# Design review: an antibody Fv against a bacterial DUF3892 domain-containing protein

Target sequence: MNKVTCITKPNRDSRYDAIQKLAGTKEDDGGRWSCTRQECVAYIEKGYKFYVNVSGHKVYLIVGTSANGNKYVRTDPDQDAADNLLSLPECP

Starting Fv, with heavy (HC) and light (LC) chains each numbered sequentially: VH: QVQLQESGAELVRPGASVKLSCKASGYTFTKYIMNWVKQRPGQGLEWIGNILPRTGGTNYNQKFKDKATLTVDKSSNTAYIQLSSPTSEDSAVYYCTRGAIILDYWGQGTTLTVSA VL: DIQLTQSPALMSASPGEKVTMTCSASSSVAAVYWYQQKPRSSPKPWIYLTSKLVSGVPARFSGSGSGTSYSLTISSMEAEDAATYYCQQNNDLPLTFGGGTKLELK

Folding the sequences together gives this model.
Amino acid sequence: MNKVTCITKPNRDSRYDAIQKLAGTKEDDGGRWSCTRQECVAYIEKGYKFYVNVSGHKVYLIVGTSANGNKYVRTDPDQDAADNLLSLPECP
Amino acid sequence: QVQLQESGAELVRPGASVKLSCKASGYTFTKYIMNWVKQRPGQGLEWIGNILPRTGGTNYNQKFKDKATLTVDKSSNTAYIQLSSPTSEDSAVYYCTRGAIILDYWGQGTTLTVSA
Amino acid sequence: DIQLTQSPALMSASPGEKVTMTCSASSSVAAVYWYQQKPRSSPKPWIYLTSKLVSGVPARFSGSGSGTSYSLTISSMEAEDAATYYCQQNNDLPLTFGGGTKLELK
Repeated sequence: MNKVTCITKPNRDSRYDAIQKLAGTKEDDGGRWSCTRQECVAYIEKGYKFYVNVSGHKVYLIVGTSANGNKYVRTDPDQDAADNLLSLPECP
Repeated sequence: QVQLQESGAELVRPGASVKLSCKASGYTFTKYIMNWVKQRPGQGLEWIGNILPRTGGTNYNQKFKDKATLTVDKSSNTAYIQLSSPTSEDSAVYYCTRGAIILDYWGQGTTLTVSA
Repeated sequence: DIQLTQSPALMSASPGEKVTMTCSASSSVAAVYWYQQKPRSSPKPWIYLTSKLVSGVPARFSGSGSGTSYSLTISSMEAEDAATYYCQQNNDLPLTFGGGTKLELK
């Protein structure tokens, strides 16, 4: 299980399809990870689990497809309490 | 416009269970985490726990795990906190407040007084 | 639990003075959130993600910090700024608040 703790996007008002990079920690050993949008999409499609912690509620990431056919990452709308992924701090 | 309307002030005897309510309006109740926060006179704010109305899932501050029970009624857009076996330490203002990132809307607070 | 320590607990400022209050975390957090509370009123969200003003908050307010050290600054004190200010973290559960800084008009 991979906890997302920060994202990189072009500006504050960017939506899911503009997220460029994600980073966070692994549950099993506390190790840090980072990935580009494309890498994260590939991991999710291979069955790896990524989530944001929304005040103790895990909201899993899924792969979305933009109008142009480009894949991106977003929170699962069936589990999403708020738009919490987009509100994460910028990765250093 | 978002509003959180809490139930009125309560005066209870020690040991008499009490249930406070928070009725939400102006937004999609099931999509936002509801929190409960305690404030004693002259003291700061203590987070009791939260609930996601869509699932009923809860998280509790360990300090309050045996004191407080959080529930929702999705049909009436109402969140509840039940306090078991109240003592004078439970006399406080109780707020419901919405949010996951920032607590963006707060109820007006319910004053609970536990008599001797 | 992440403990937040606010300093000072009580302070006074005259109109026009610069005010700075601090919030120190017992371990590193990604951001802090600030609330203003006046007597007999609910806390109001004031600053989010460390430095971003909630809509309607006067521009004289600012927030800064990182890691374990954060601050709220008022560039020029106004009478309406007299209140208690709380910082909060949501990095770990339980959510925790600082003990508050009560700011009085001198």

All structures and binding outcomes described here were computed rather than measured.

Trial 1. HC p.Arg54Leu replaced a long, positively charged side chain in CDR-H2 with a branched hydrophobic one. The starting design could not be placed reliably on the target, so Arg54 had no known partners. The variant was a poorer predicted binder than the start and was dropped. Its placement was also uncertain, leaving no contacts to explain the decline.

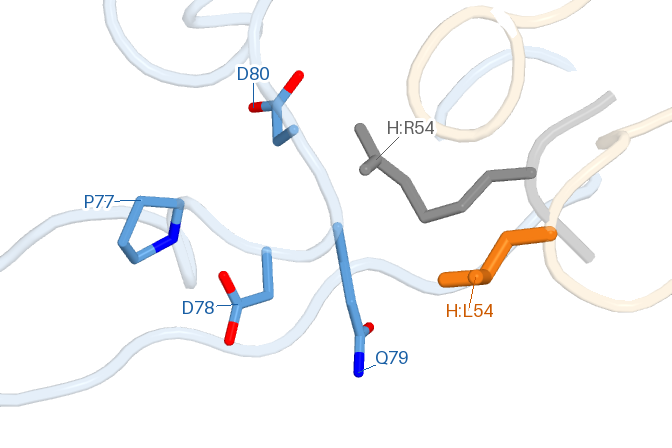
HC p.Arg54Leu near target Pro77, Asp78, Gln79 and Asp80, with the old side chain gray, the new one orange and target residues blue. These views use one predicted model apiece and draw its polar contacts as dashes; the description keeps to bonds found in a majority of the models.

Trial 2. HC p.Asn59Gly removed a polar CDR-H2 side chain whose contacts were likewise unknown. Predicted affinity was lower, and the start remained the current lead. Glycine gives up the amide's hydrogen bonding and loosens the backbone, but without a dependable model of the complex, neither could be singled out as the cause.

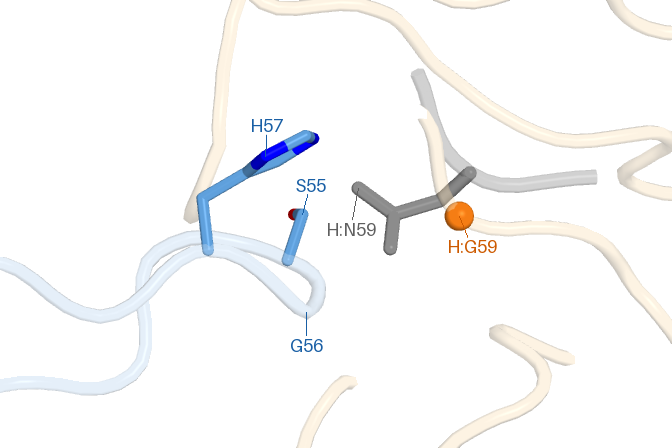
HC p.Asn59Gly beside target Ser55, Gly56 and His57.

Trial 3. HC p.Ile101Ser put a small hydroxyl side chain in place of a hydrophobic CDR-H3 residue with no established partner. Predicted affinity was about the same, and the swap was not kept. The binding mode stayed unresolved, so the result said little about what this position would need in a settled interface.

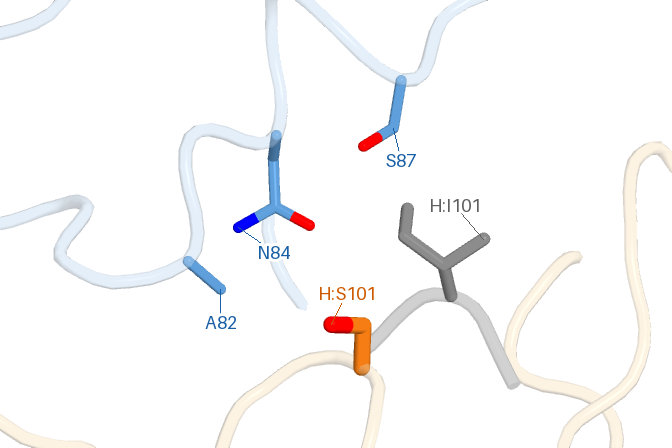
HC p.Ile101Ser with target Ala82, Asn84 and Ser87.

Trial 4. HC p.Tyr32His + HC p.Gly57Asp + LC p.Leu93Phe introduced a smaller ring in CDR-H1, a negative charge in CDR-H2 and an aromatic side chain in CDR-L3. None of the old residues had assignable contacts. Together the swaps were expected to hurt, and they were discarded. No convincing complex emerged, and the loss could not be divided among them.

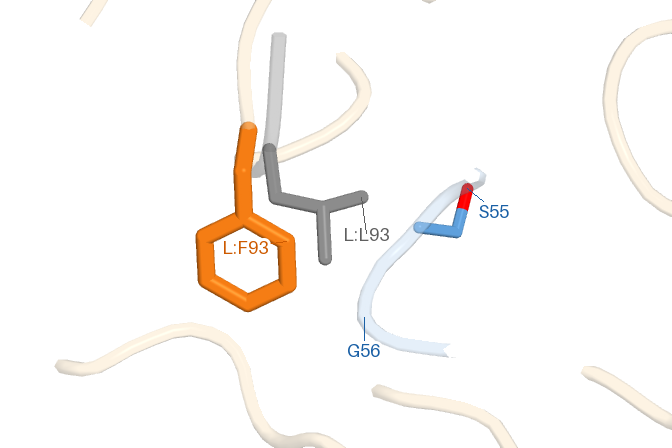
LC p.Leu93Phe near target Ser55 and Gly56, with the old binder superimposed on the new pose.

Trial 5. HC p.Arg54Lys + LC p.Leu93Val kept the positive charge in CDR-H2 and shortened a hydrophobic side chain in CDR-L3, again at positions with no known contacts. The pair left predicted affinity essentially unchanged, so the current lead stood. Both swaps were chemically conservative, which may be why so little changed, and the Fv's position on the target remained uncertain.

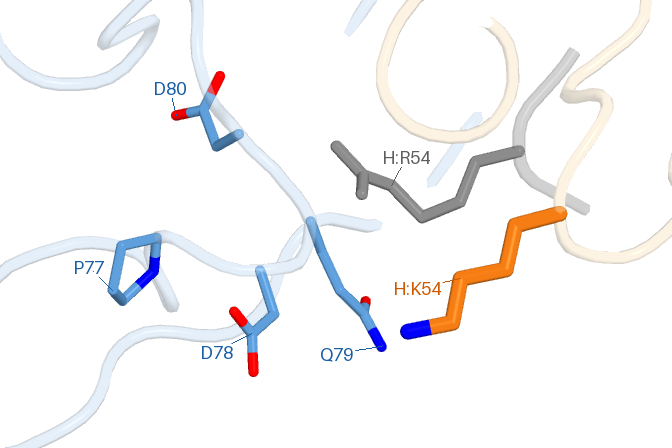
HC p.Arg54Lys alongside target Pro77, Asp78, Gln79 and Asp80.

Trial 6. HC p.Arg54Leu + HC p.Gly57Ser + LC p.Val29Ile combined the leucine of trial 1 with a small polar side chain in CDR-H2 and a slightly larger hydrophobic one in CDR-L1. What the original residues touched was unknown. This variant was expected to be a weaker binder and was set aside. It offered no trustworthy contacts either, although the result agreed with the earlier one for HC Leu54 alone.

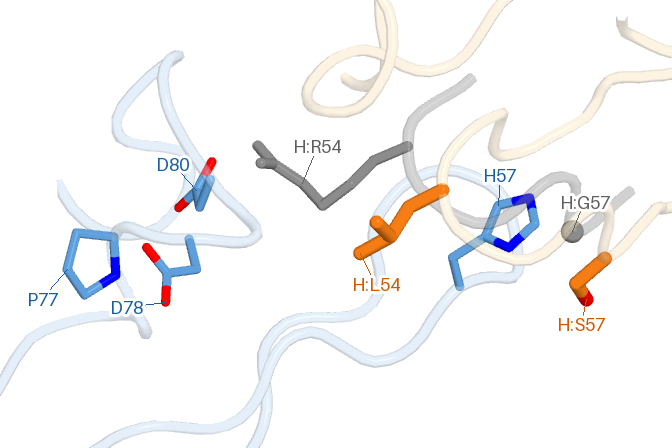
HC p.Arg54Leu + HC p.Gly57Ser with target His57, Pro77, Asp78 and Asp80.

Trial 7. HC p.Asn50Ser + LC p.Lys52Tyr shortened a polar residue in CDR-H2 and traded a positive charge in CDR-L2 for an aromatic ring. Neither old side chain had an identifiable partner. The result was a poorer predicted binder, and the starting design stayed the current lead. With the complex still undefined, either swap or both could have been responsible.

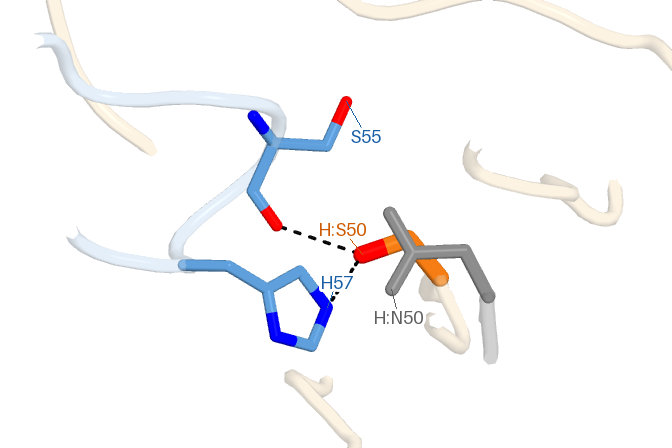
HC p.Asn50Ser next to target Ser55 and His57.

Trial 8. HC p.Arg54Tyr + LC p.Leu49Tyr placed a tyrosine in both CDR-H2 and CDR-L2, replacing residues with no defined contacts. Predicted affinity was higher, and this design became the current lead. The Fv now had a credible position on the target. HC Tyr54 rested against target Asp78 and Gln79 in a loop, while LC Tyr49 just reached target Ser87 in a helix. Tyrosine's flat ring and polar tip plausibly suited these polar surfaces, but the trial did not separate the two contributions.

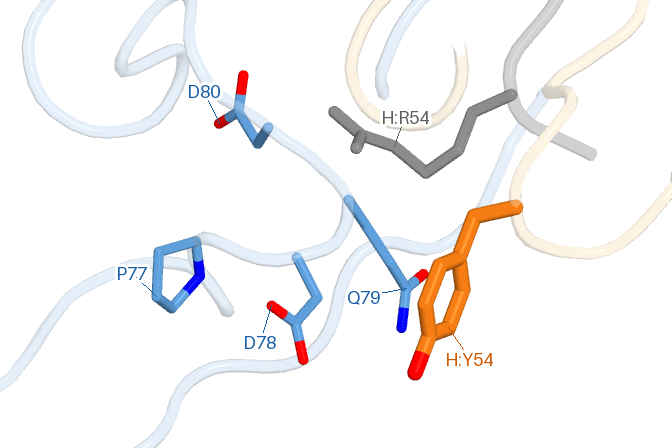
HC p.Arg54Tyr with target Pro77, Asp78, Gln79 and Asp80.

Trial 9. HC p.Ile101Leu moved the branch point of a CDR-H3 side chain that had only grazed target Asn84 and Ser87. The swap was expected to hurt and was not retained. Leu101 settled against target Ala82 instead, and the HC Ala100 backbone gained a hydrogen bond to target Ser55. However, HC Lys31 lost its packing on target Ala81, and HC Asn50 lost a hydrogen bond to target Ser55. In these surroundings, leucine seemed to shift the fit at a cost to the other heavy-chain loops.

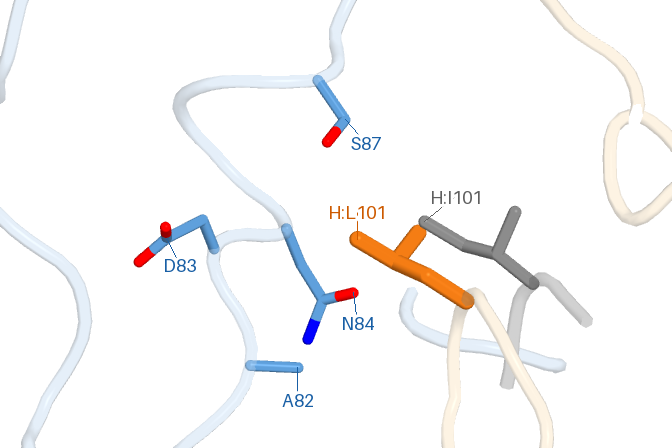
HC p.Ile101Leu among target Ala82, Asp83, Asn84 and Ser87.

Trial 10. HC p.Leu52Trp + HC p.Ala100Gly + HC p.Ile101Leu enlarged a CDR-H2 residue and reshaped CDR-H3. Leu52 had lain against target His57, Ala100 had brushed target Val54, Ser55 and Asn84, and Ile101 had lightly touched target Asn84 and Ser87. The combination was expected to be a stronger binder and took over as the current lead. Trp52 spanned target His57, Val59 and Gln79, linking a strand to the nearby loop. The Gly100 backbone hydrogen-bonded to target Ser55, and Leu101 packed against target Val54, Asn84 and Ser87. HC Lys31 and Tyr32 gained hydrogen bonds to the target Ala81 backbone, and Lys31 packing shifted from target Pro77 to Gln79. HC Tyr54 lost target Asp78, and HC Asn50 lost a hydrogen bond to target Ser55. Since Leu101 alone had been unfavorable, its fit probably depended on the broad indole, the room left by glycine, or both.

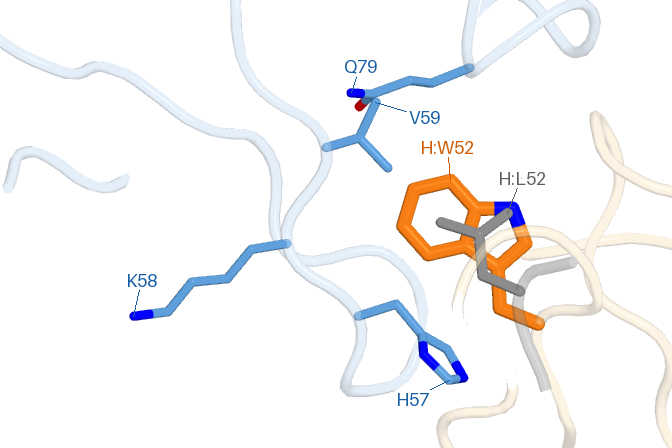
HC p.Leu52Trp with target His57, Lys58, Val59 and Gln79.

Trial 11. HC p.Asn50Tyr put a large ring in place of a CDR-H2 amide that hydrogen-bonded to target His57 and the backbone of target Ser55. Predicted affinity was far lower, and the swap was rejected. The model could no longer place the Fv with confidence. Tyrosine was probably too bulky for this spot and unable to reproduce the amide's short-range bonds. The serine in trial 7 might have been too short, though that swap was not tested alone.

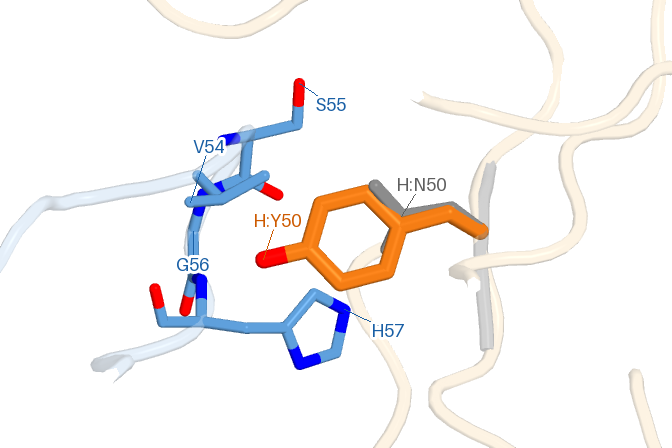
HC p.Asn50Tyr near target Val54, Ser55, Gly56 and His57, with the variant superimposed on the earlier design's pose.

Trial 12. HC p.Gly57Leu + HC p.Asn59His + LC p.Leu93Val changed CDR-H2 and CDR-L3 around one target turn. HC Gly57 had skimmed target His57. HC Asn59 had packed on target Gly56 and hydrogen-bonded to target His57 and the Ser55 backbone, while LC Leu93 had rested on target Ser55. The variant was a better predicted binder and became the current lead. His59 hydrogen-bonded to the target Gly56 backbone and packed against Gly56 and His57, whereas Leu57 and Val93 kept much the same contacts as their predecessors. HC Lys31 added packing on target Asp80, and HC Leu101 gained target Leu88 and a backbone hydrogen bond to target Asn84. The bond from HC Gly100 to target Ser55 disappeared, as did LC Tyr49 packing on target Pro89. A ring able to both pack and hydrogen-bond may have suited the turn, but the gain could be credited only to the set.

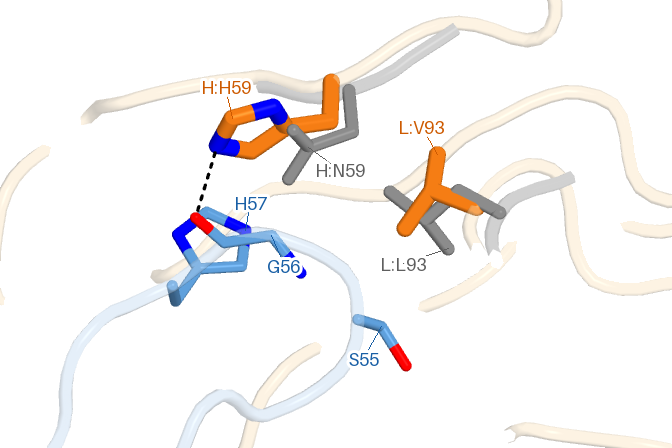
HC p.Asn59His + LC p.Leu93Val around target Ser55, Gly56 and His57.

Trial 13. LC p.Ala31Leu lengthened a CDR-L1 side chain that had made no lasting contact with the target. The swap was expected to help and was carried into the current lead. Leu31 reached target Pro89, although HC Ile102 stopped packing on target Ser87. The likely benefit was covering the nonpolar proline ring, which alanine had been too short to do.

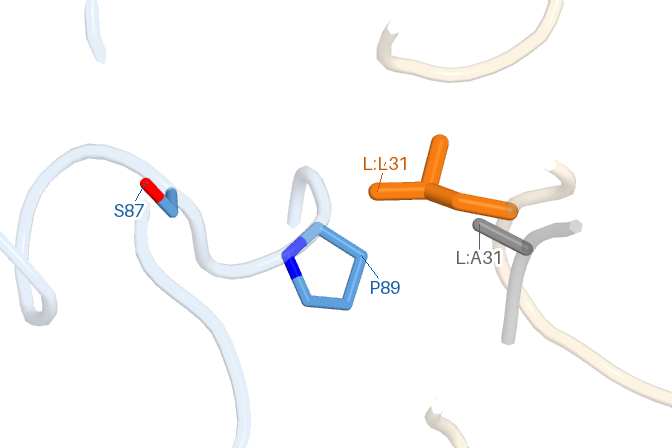
LC p.Ala31Leu beside target Ser87 and Pro89.

Trial 14. HC p.Trp52Leu + HC p.His59Asn + LC p.Tyr49Leu restored the starting residues at these CDR-H2 and CDR-L2 positions. Trp52 had covered target His57, Val59 and Gln79, and His59 had engaged target Gly56 and His57. Tyr49 had packed against target Arg12 and Ser87 and hydrogen-bonded to the latter. The variant was expected to be a much weaker binder, so the current lead held. Leu52 retained only target His57, and Leu49 only its packing on target Ser87. Asn59 resumed its earlier contacts, and HC Gly100 regained its bond to target Ser55. HC Lys31 lost its hydrogen bond to the target Pro77 backbone and its packing on target Gln79 and Asp80. The restored bonds apparently could not make up for the lost ring contacts, though the individual costs were not resolved.

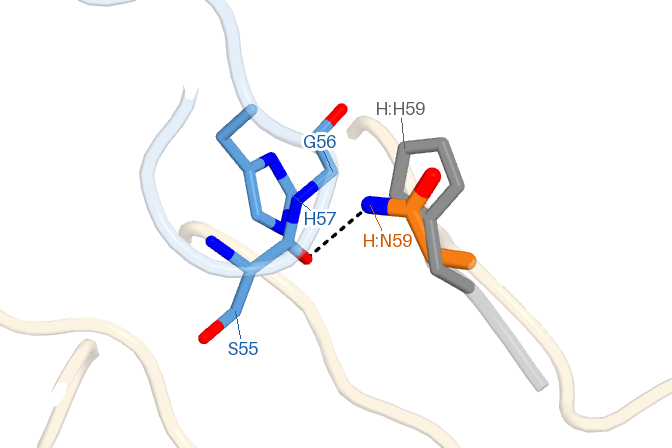
HC p.His59Asn with target Ser55, Gly56 and His57.

Trial 15. HC p.Gly100Asn + LC p.Leu31Gly + LC p.Leu95Asn added a side chain in CDR-H3, removed one in CDR-L1 and made one polar in CDR-L3. Gly100 had lain in light contact with target Val54, Ser55, Ala82 and Asn84. Leu31 had covered target Pro89, and Leu95 had grazed target Ser55. These swaps were expected to hurt badly and were not adopted. No reliable binding mode remained. Crowding at HC position 100 and loss of the proline contact were plausible causes, but the LC position 95 swap could also have contributed.

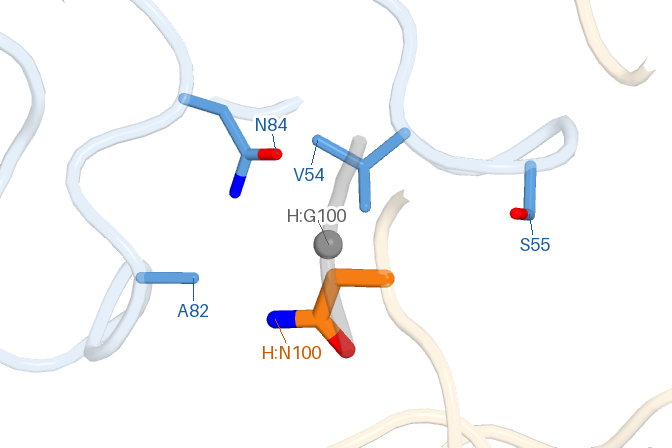
HC p.Gly100Asn amid target Val54, Ser55, Ala82 and Asn84.

Trial 16. HC p.Trp52Val put a small branched side chain in place of the CDR-H2 indole lying across target His57, Val59 and Gln79. The variant was a far poorer predicted binder, and the current lead was kept. Val52 reached only target His57. As in trial 14, HC Lys31 lost its contacts with target Pro77, Gln79 and Asp80, while HC Gly100 recovered its bond to target Ser55. This single swap isolated the value of tryptophan. Its breadth probably both filled the space between strand and loop and helped seat CDR-H1, which neither valine nor leucine appeared able to do.

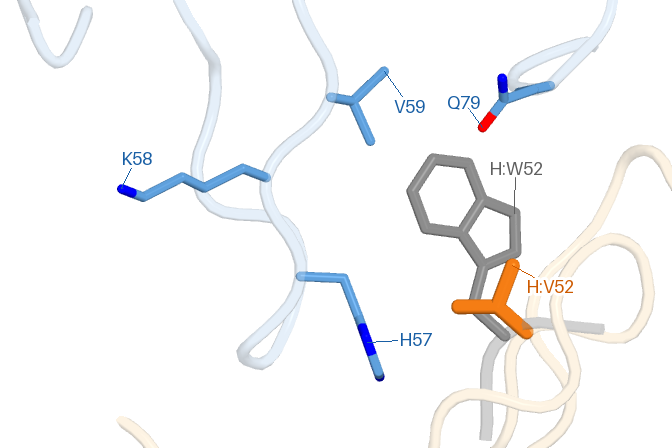
HC p.Trp52Val with target His57, Lys58, Val59 and Gln79.

The best design overall came from trial 13 and carried the swaps of trials 8, 10, 12 and 13. Its predicted affinity was far higher than that of the start, and its interface was modelled with confidence.

Final Fv: VH: QVQLQESGAELVRPGASVKLSCKASGYTFTKYIMNWVKQRPGQGLEWIGNIWPYTGLTHYNQKFKDKATLTVDKSSNTAYIQLSSPTSEDSAVYYCTRGGLILDYWGQGTTLTVSA VL: DIQLTQSPALMSASPGEKVTMTCSASSSVALVYWYQQKPRSSPKPWIYYTSKLVSGVPARFSGSGSGTSYSLTISSMEAEDAATYYCQQNNDVPLTFGGGTKLELK

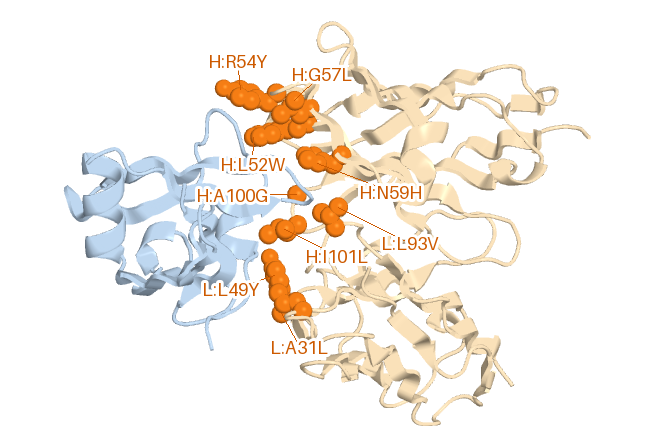
The whole final complex, with the target pale blue, the binder pale orange and side chains that differ from the start shown as orange spheres.

The predictions favored a binder that gripped the target's Val54 to Val59 turn and strands, its Pro77 to Ala82 loop and its Asn84 to Pro89 stretch together. The clearest preferences were a broad aromatic at HC Trp52, bridging target His57, Val59 and Gln79, a compact hydrogen-bonding amide at HC Asn50 for target Ser55 and His57, and a hydrophobic side chain at LC Leu31 long enough to reach target Pro89.

Other favored residues were supported only in combination: rings at HC Tyr54 on target Gln79, HC His59 on target Gly56 and His57, and LC Tyr49 on target Arg12 and Ser87, along with HC Gly100 beside a Leu101 that packed on target Val54, Asn84, Ser87 and Leu88. Among the original residues, HC Lys31 and Tyr32 hydrogen-bonded to the backbone of the target loop, HC Ile33 packed on target Val54 and His57, and LC Lys52 formed a salt bridge with target Asp13.

The predictions argued against bulk at HC position 50, smaller aliphatic residues at HC position 52, HC Leu101 without its accompanying swaps and, less certainly, leucine at HC position 54 or a larger residue at HC position 100. The hydrogen bond from HC position 100 to target Ser55 was a poor guide, since it appeared in both better and poorer predicted binders. Keeping CDR-H1 seated on the target loop tracked predicted affinity more closely.